Side-chain swaps in an antibody Fv modelled against HypC

The target was the hydrogenase expression/formation protein HypC from Alphaproteobacteria.

Target sequence: MCMGIPMKVREVGFGYAVCDDRGAERIIDTMLVGEVKQDDWLLVFIDAAREVIAEEDALKIRDALKAVQLAMIGDGNLDHLFADLTNVAPAQSDK

Starting Fv, numbered sequentially along each chain: VH: EVQLVESGGGLVQPGGSLRLSCAASGFTFLYAILHWVRQAPGKGLEWVSAILLLFGSTYYADSVKGRFTISRDNSKNTLYLQMNSLRAEDTAVYYCARQRISPDKALRYLDVWGQGTLVTVSS VL: DIQMTQSPSSLSASVGDRVTITCQASQDNGNEVNWYQQKPGKAPKLLIYDTSSLYTGVPSRFSGSGSGTDFTFTISSLQPEDIATYYCQQTGSSTITFGQGTKVEIK

In silico complex, binder last:
Amino acid sequence: MCMGIPMKVREVGFGYAVCDDRGAERIIDTMLVGEVKQDDWLLVFIDAAREVIAEEDALKIRDALKAVQLAMIGDGNLDHLFADLTNVAPAQSDK
Amino acid sequence: EVQLVESGGGLVQPGGSLRLSCAASGFTFLYAILHWVRQAPGKGLEWVSAILLLFGSTYYADSVKGRFTISRDNSKNTLYLQMNSLRAEDTAVYYCARQRISPDKALRYLDVWGQGTLVTVSS
Amino acid sequence: DIQMTQSPSSLSASVGDRVTITCQASQDNGNEVNWYQQKPGKAPKLLIYDTSSLYTGVPSRFSGSGSGTDFTFTISSLQPEDIATYYCQQTGSSTITFGQGTKVEIK
Repeated sequence: MCMGIPMKVREVGFGYAVCDDRGAERIIDTMLVGEVKQDDWLLVFIDAAREVIAEEDALKIRDALKAVQLAMIGDGNLDHLFADLTNVAPAQSDK
Repeated sequence: EVQLVESGGGLVQPGGSLRLSCAASGFTFLYAILHWVRQAPGKGLEWVSAILLLFGSTYYADSVKGRFTISRDNSKNTLYLQMNSLRAEDTAVYYCARQRISPDKALRYLDVWGQGTLVTVSS
Repeated sequence: DIQMTQSPSSLSASVGDRVTITCQASQDNGNEVNWYQQKPGKAPKLLIYDTSSLYTGVPSRFSGSGSGTDFTFTISSLQPEDIATYYCQQTGSSTITFGQGTKVEIK
């Protein structure tokens, strides 16, 4: 099960970043994305960044995730809906 | 008390192999990046390799890629460096060194060093 | 890759002298610089981290400053026990780079 969550980089370490995950700080593995900078947005799956994304896209994904969560109150099936949203980078079009 | 103790150095012929160990104690092993740094006789410090212990991600200097493998055994709090296809230019004292990691901020320095172990590659 | 160039490569000074070592990064990547002391036959020790922060237990005669590509390490009053080689160092996202070292001796 894989959920892509946009997280903003607070600080850059060696091979990792300290990121904001909805108000909580998390250590995110950055090996796959290489060079990252403070204030970059990362698309994070579990504990690893898969992509550096534009802030505009990150905010759209975050807002979409909030809307899905609100619609699914009490539903444990969030991971399924989130997986559909992981195609945002090529999907300037609807999916 | 935080300690790093290297072992496994010695004399080896060119083309040979050697495995170094670094025993760690006095800190939470997973919340570190452990590095190998070497120093050829009379020369400066040269970074060799690192492992981010939390995730197992590995990093290598270009000069050793494909020949050296960094690894660890979390149950023994031990870092390893497997060195293959050794050459005379690999002759050095090999140090292990700790970089702490923290969710609060990125720590970017090597705060604890071992005493080093000598590797001599000679015919 | 960032290269770190230290100046001078070696120096001799008298006890009590002010000693200054410089370190220049080949490009400005926004990174801080750390300074290590290595006495003969011993492992390196961290003295200064993040350009100007004194590591725990390090005497106050050691200091650091700089920004961008130009960084300075200073010993305000050289002591006999400060005979050592000093290294600057930066941490990138996937590499670590040391300067070539500066050997400090007493006249």

All structures and effects described here are a model's predictions, plausible but never measured.

The first trial put arginine in place of heavy Leu52 and phenylalanine in place of heavy Arg100, and predicted affinity fell. Neither this variant nor the starting design could be placed reliably on the target, so no contacts explained the difference.

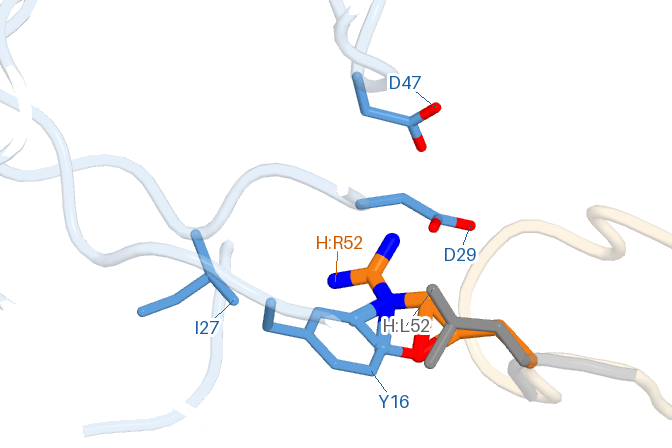
Arginine for heavy Leu52 with target Tyr16, Ile27, Asp29 and Asp47, the old binder laid onto the new pose (old side chains gray, new ones orange and target residues blue in all close-ups). These views use one predicted model apiece and draw its polar contacts as dashes; a bond that most other predictions lack is treated as absent in the text.

With threonine in place of heavy Ser57 and isoleucine in place of light Thr91, predicted affinity also fell. Both swaps added bulk, but the pose remained too uncertain to interpret.

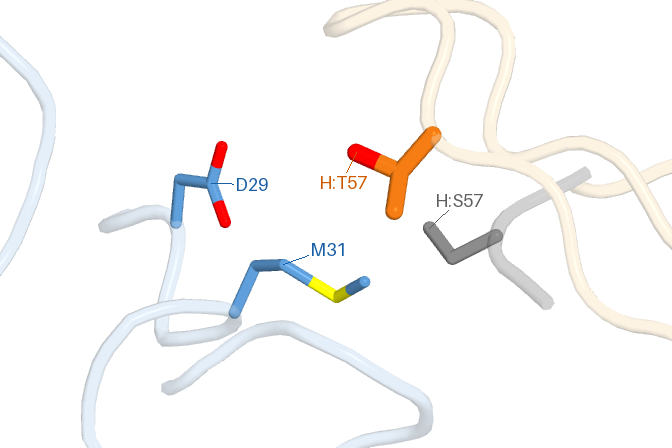
Threonine for heavy Ser57, with target Asp29 and Met31.

Lysine in place of heavy Arg108, in CDR-H3, raised predicted affinity sharply. The Fv now settled into a well-defined pose, with the lysine hydrogen-bonded to the backbone of target Val12. Since the positive charge was unchanged, the compact amine may have fitted where arginine's broad guanidinium group could not. This design became the running best.

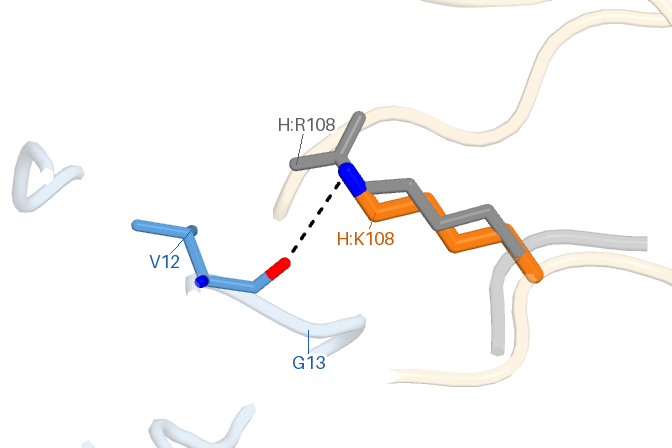
Lysine for heavy Arg108, with target Val12 and Gly13.

Phenylalanine in place of heavy Leu52, together with asparagine in place of heavy Phe55, brought a large fall in predicted affinity. In CDR-H2, Leu52 had rested against target Phe14, Gly15 and Tyr16, while Phe55 had covered target Ile27, Ile28, Asp29 and Asp47. The variant had no dependable pose. Crowding at 52 or loss of the nonpolar ring at 55 could have been responsible.

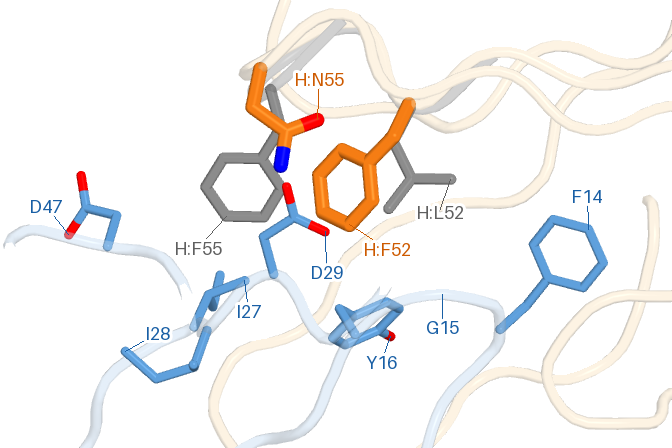
Asparagine for heavy Phe55 and phenylalanine for heavy Leu52, laid onto the earlier pose, with target Phe14 to Tyr16, Ile27 to Asp29, and Asp47.

The next trial placed phenylalanine in place of heavy Tyr59, and predicted affinity fell. The ring still lay against target Phe14, Gly15 and Met31, but heavy Leu52 lost touch with target Phe14, and heavy Ser57 with target Met31. The missing hydroxyl may have helped seat CDR-H2, although no hydrogen bond from it to the target was seen.

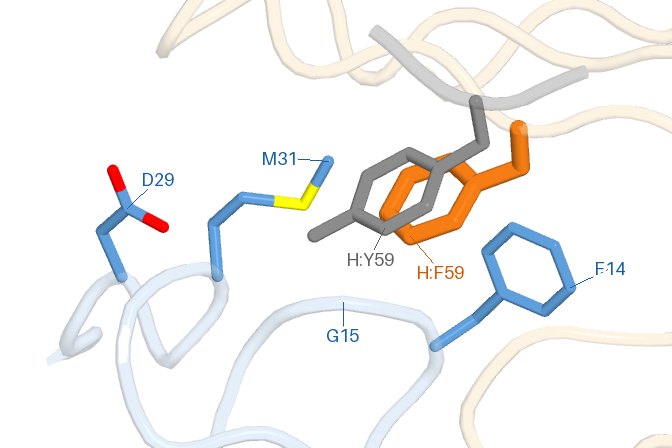
Phenylalanine for heavy Tyr59, with target Phe14, Gly15, Asp29 and Met31.

With histidine in place of heavy Phe55 and tyrosine in place of heavy Ser102, predicted affinity fell steeply, and the pose became uncertain. Ser102 had only grazed target Tyr16, Val18 and Ile27, and there may have been no room for a ring. Histidine, being more polar, may also have suited the patch around target Ile27 less well than phenylalanine.

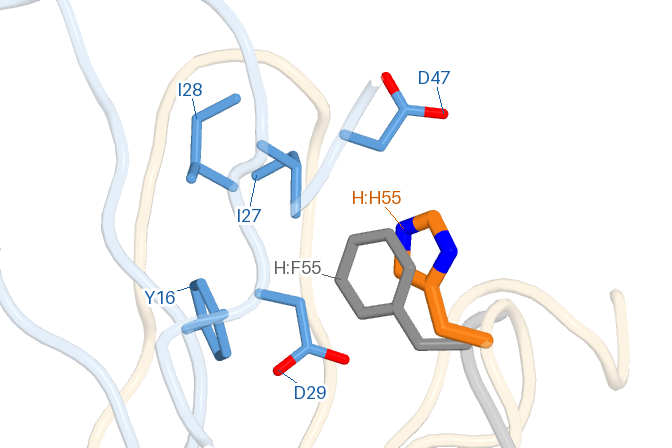
Histidine for heavy Phe55, with target Tyr16, Ile27, Ile28, Asp29 and Asp47.

Arginine in place of heavy Pro103 and proline in place of light Ile96 lowered predicted affinity greatly. Pro103 had just reached target Val18, Glu25 and Ile27, and Ile96 had packed against target Phe14. No reliable pose remained. Proline could have distorted CDR-L3 beside Phe14, or the long, charged arginine could have unsettled CDR-H3.

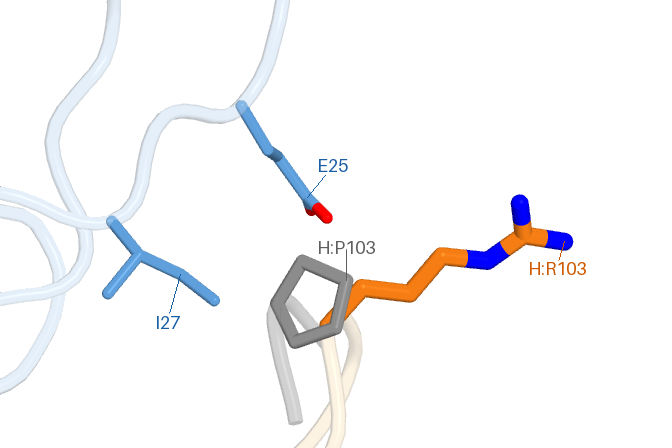
Arginine for heavy Pro103, laid onto the earlier pose, with target Glu25 and Ile27.

When tryptophan was put in place of heavy Gln99 and alanine in place of heavy Arg100, predicted affinity fell heavily. The original residues had only brushed target Phe14 and Tyr16, respectively, yet the variant could not be positioned with confidence. Lying at the base of CDR-H3, they may have mattered more for the loop's shape than for direct contact.

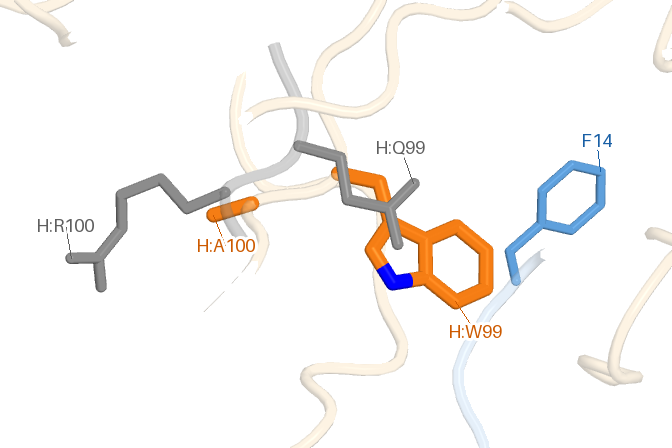
Tryptophan for heavy Gln99 and alanine for heavy Arg100, with target Phe14.

Glutamate in place of heavy Asp104, paired with glutamine in place of light Ser93, gave a rise in predicted affinity. Asp104 had sat close to the like charge of target Glu25; Glu104 no longer did, and its backbone hydrogen-bonded to target Arg10. Gln93 kept serine's backbone-to-backbone bond with target Gly15, while also packing against target Val12 and Glu35 and bonding to the backbone of target Val36. Relief of repulsion and the longer polar reach may both have helped, even as heavy Leu52 slipped away from target Phe14. Both swaps entered the running best.

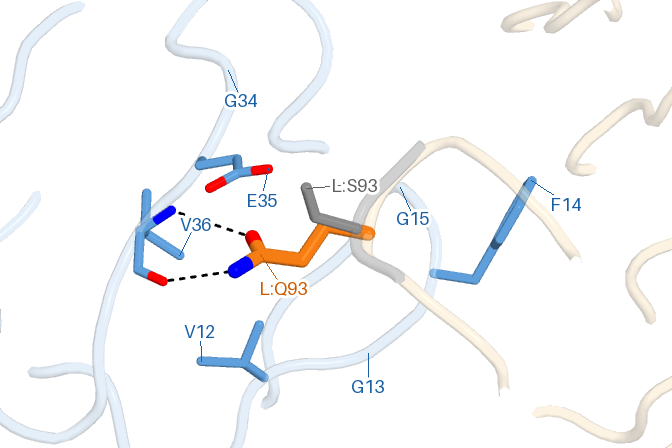
Glutamine for light Ser93, with target Val12 to Gly15 and Gly34 to Val36.

Threonine in place of heavy Phe55 and histidine in place of light Gln93 caused predicted affinity to fall sharply, leaving no trustworthy pose. Threonine was probably too small to cover target Ile27 to Asp29, and the stiffer histidine may have been unable to copy glutamine's bond to target Val36. The two effects could not be separated.

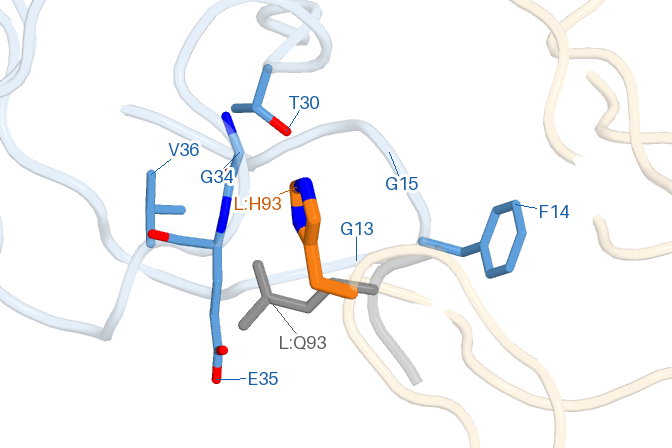
Histidine for light Gln93, with target Gly13 to Gly15, Thr30, and Gly34 to Val36.

With arginine in place of heavy Lys105 and serine back in place of light Gln93, predicted affinity fell. Arginine, like lysine, only skimmed target Arg10, Glu11, Tyr16 and Val18. Serine retained target Gly15 and Glu35 but lost Val12 and the bond to Val36, while heavy Leu52 regained target Phe14. This pointed to the value of glutamine's reach, though the arginine may also have contributed.

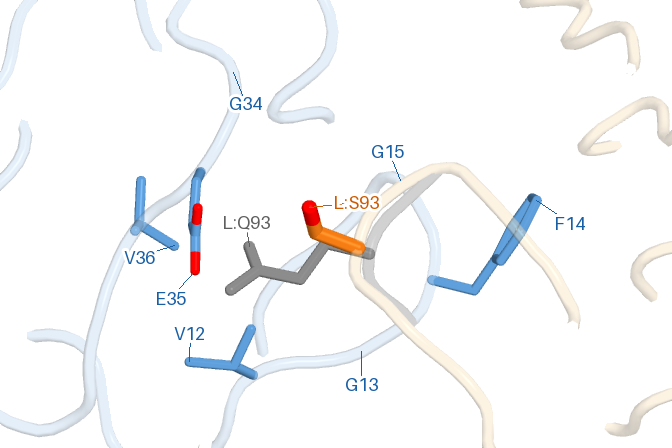
Serine for light Gln93, with target Val12 to Gly15 and Gly34 to Val36.

Valine was next tried both in place of heavy Leu52 and in place of heavy Pro103, and predicted affinity rose. Leu52 had packed on target Tyr16, whereas Val52 made only glancing contact with target Phe14 and Gly15. Val103 kept proline's packing against target Ile27 and added a backbone hydrogen bond to target Arg10. Removing proline's constraint may have let CDR-H3 settle closer, although neither swap was tested alone. The running best took both valines.

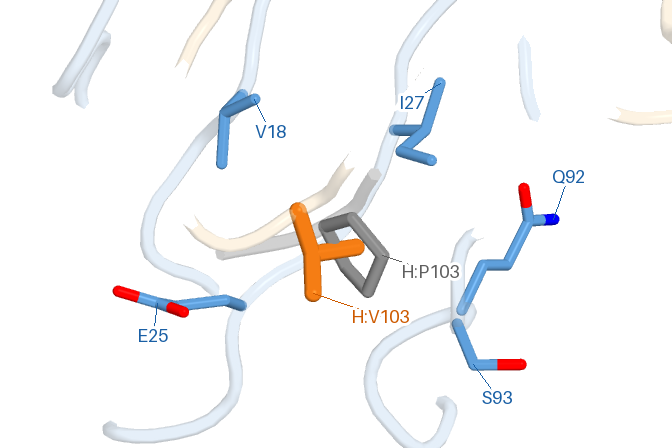
Valine for heavy Pro103, with target Val18, Glu25, Ile27, Gln92 and Ser93.

Histidine in place of heavy Phe55, this time with tryptophan in place of heavy Val103, produced a large fall in predicted affinity. His55 kept phenylalanine's partners and bonded to the backbone of target Ile27. Trp103 kept valine's contacts and spread onto target Glu25, Arg26 and Gln92, and heavy Ser57 gained a hydrogen bond to target Asp29. These added contacts did not explain the fall; burying a polar ring or accommodating a bulky one may have carried a cost.

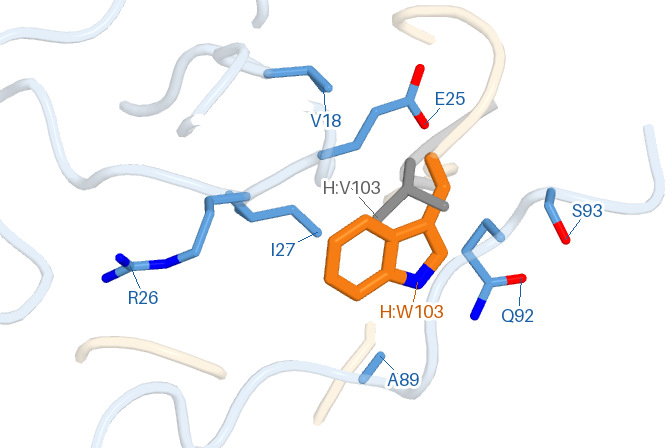
Tryptophan for heavy Val103, with target Val18, Glu25, Arg26, Ile27, Ala89, Gln92 and Ser93.

Valine in place of heavy Ile33 and isoleucine in place of heavy Leu107 left predicted affinity about level. In CDR-H1, the shorter valine held target Phe14 but lost Tyr16, suggesting that the latter contact was dispensable. Ile107, like leucine, hardly reached target Tyr16. Neither swap was kept.

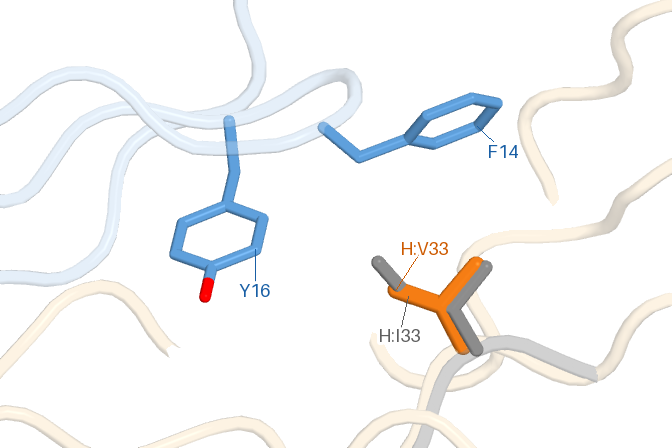
Valine for heavy Ile33, with target Phe14 and Tyr16.

Glutamate in place of heavy Leu107 left predicted affinity essentially unchanged. Both side chains made only marginal contact with target Tyr16, so the position was probably exposed enough to tolerate a charge. The running best kept leucine.

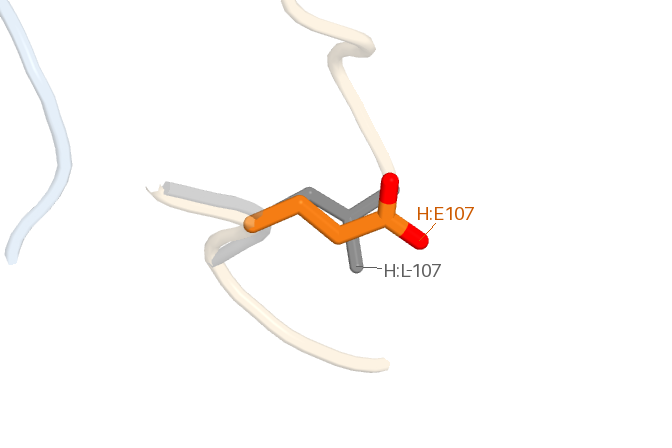
Glutamate for heavy Leu107, with no target residue close enough to draw.

The best design overall carried heavy Val52, Val103, Glu104 and Lys108 and light Gln93. It had a confidently modelled interface and far higher predicted affinity than the start.

Final sequence: VH: EVQLVESGGGLVQPGGSLRLSCAASGFTFLYAILHWVRQAPGKGLEWVSAIVLLFGSTYYADSVKGRFTISRDNSKNTLYLQMNSLRAEDTAVYYCARQRISVEKALKYLDVWGQGTLVTVSS VL: DIQMTQSPSSLSASVGDRVTITCQASQDNGNEVNWYQQKPGKAPKLLIYDTSSLYTGVPSRFSGSGSGTDFTFTISSLQPEDIATYYCQQTGQSTITFGQGTKVEIK

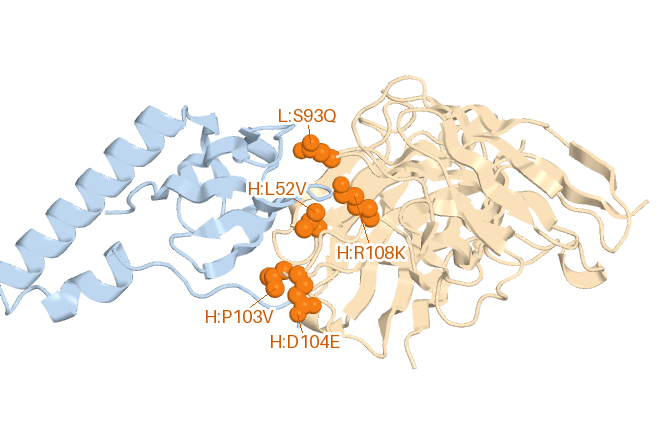
The final complex, with the target pale blue, the binder pale orange and side chains differing from the start as orange spheres.

The predictions favored enclosing target Phe14, a loop residue, with a largely nonpolar pocket formed by heavy Ile33, His35, Trp47, Ala50 and Tyr59 and light Thr91 and Ile96. Tyrosine was preferred to phenylalanine at heavy 59, which met target Met31 alongside heavy Ser57. Around target Ile27, they favored phenylalanine at heavy 55 and moderate aliphatic side chains, as in heavy Ile101 and Val103.

For polar contacts, they favored lysine at heavy 108 and glutamine at light 93, reaching the backbone of target Val12 and Val36. The backbone of heavy Val103, Glu104 and Ala106 bonded to target Arg10 and Glu11, while heavy 107 tolerated change. The predictions argued against arginine at heavy 108 and, less directly because those swaps came in pairs, against polar replacements for heavy Phe55, bulky residues at heavy 52, 99, 102 or 103, proline at light 96, and an acidic group close to target Glu25.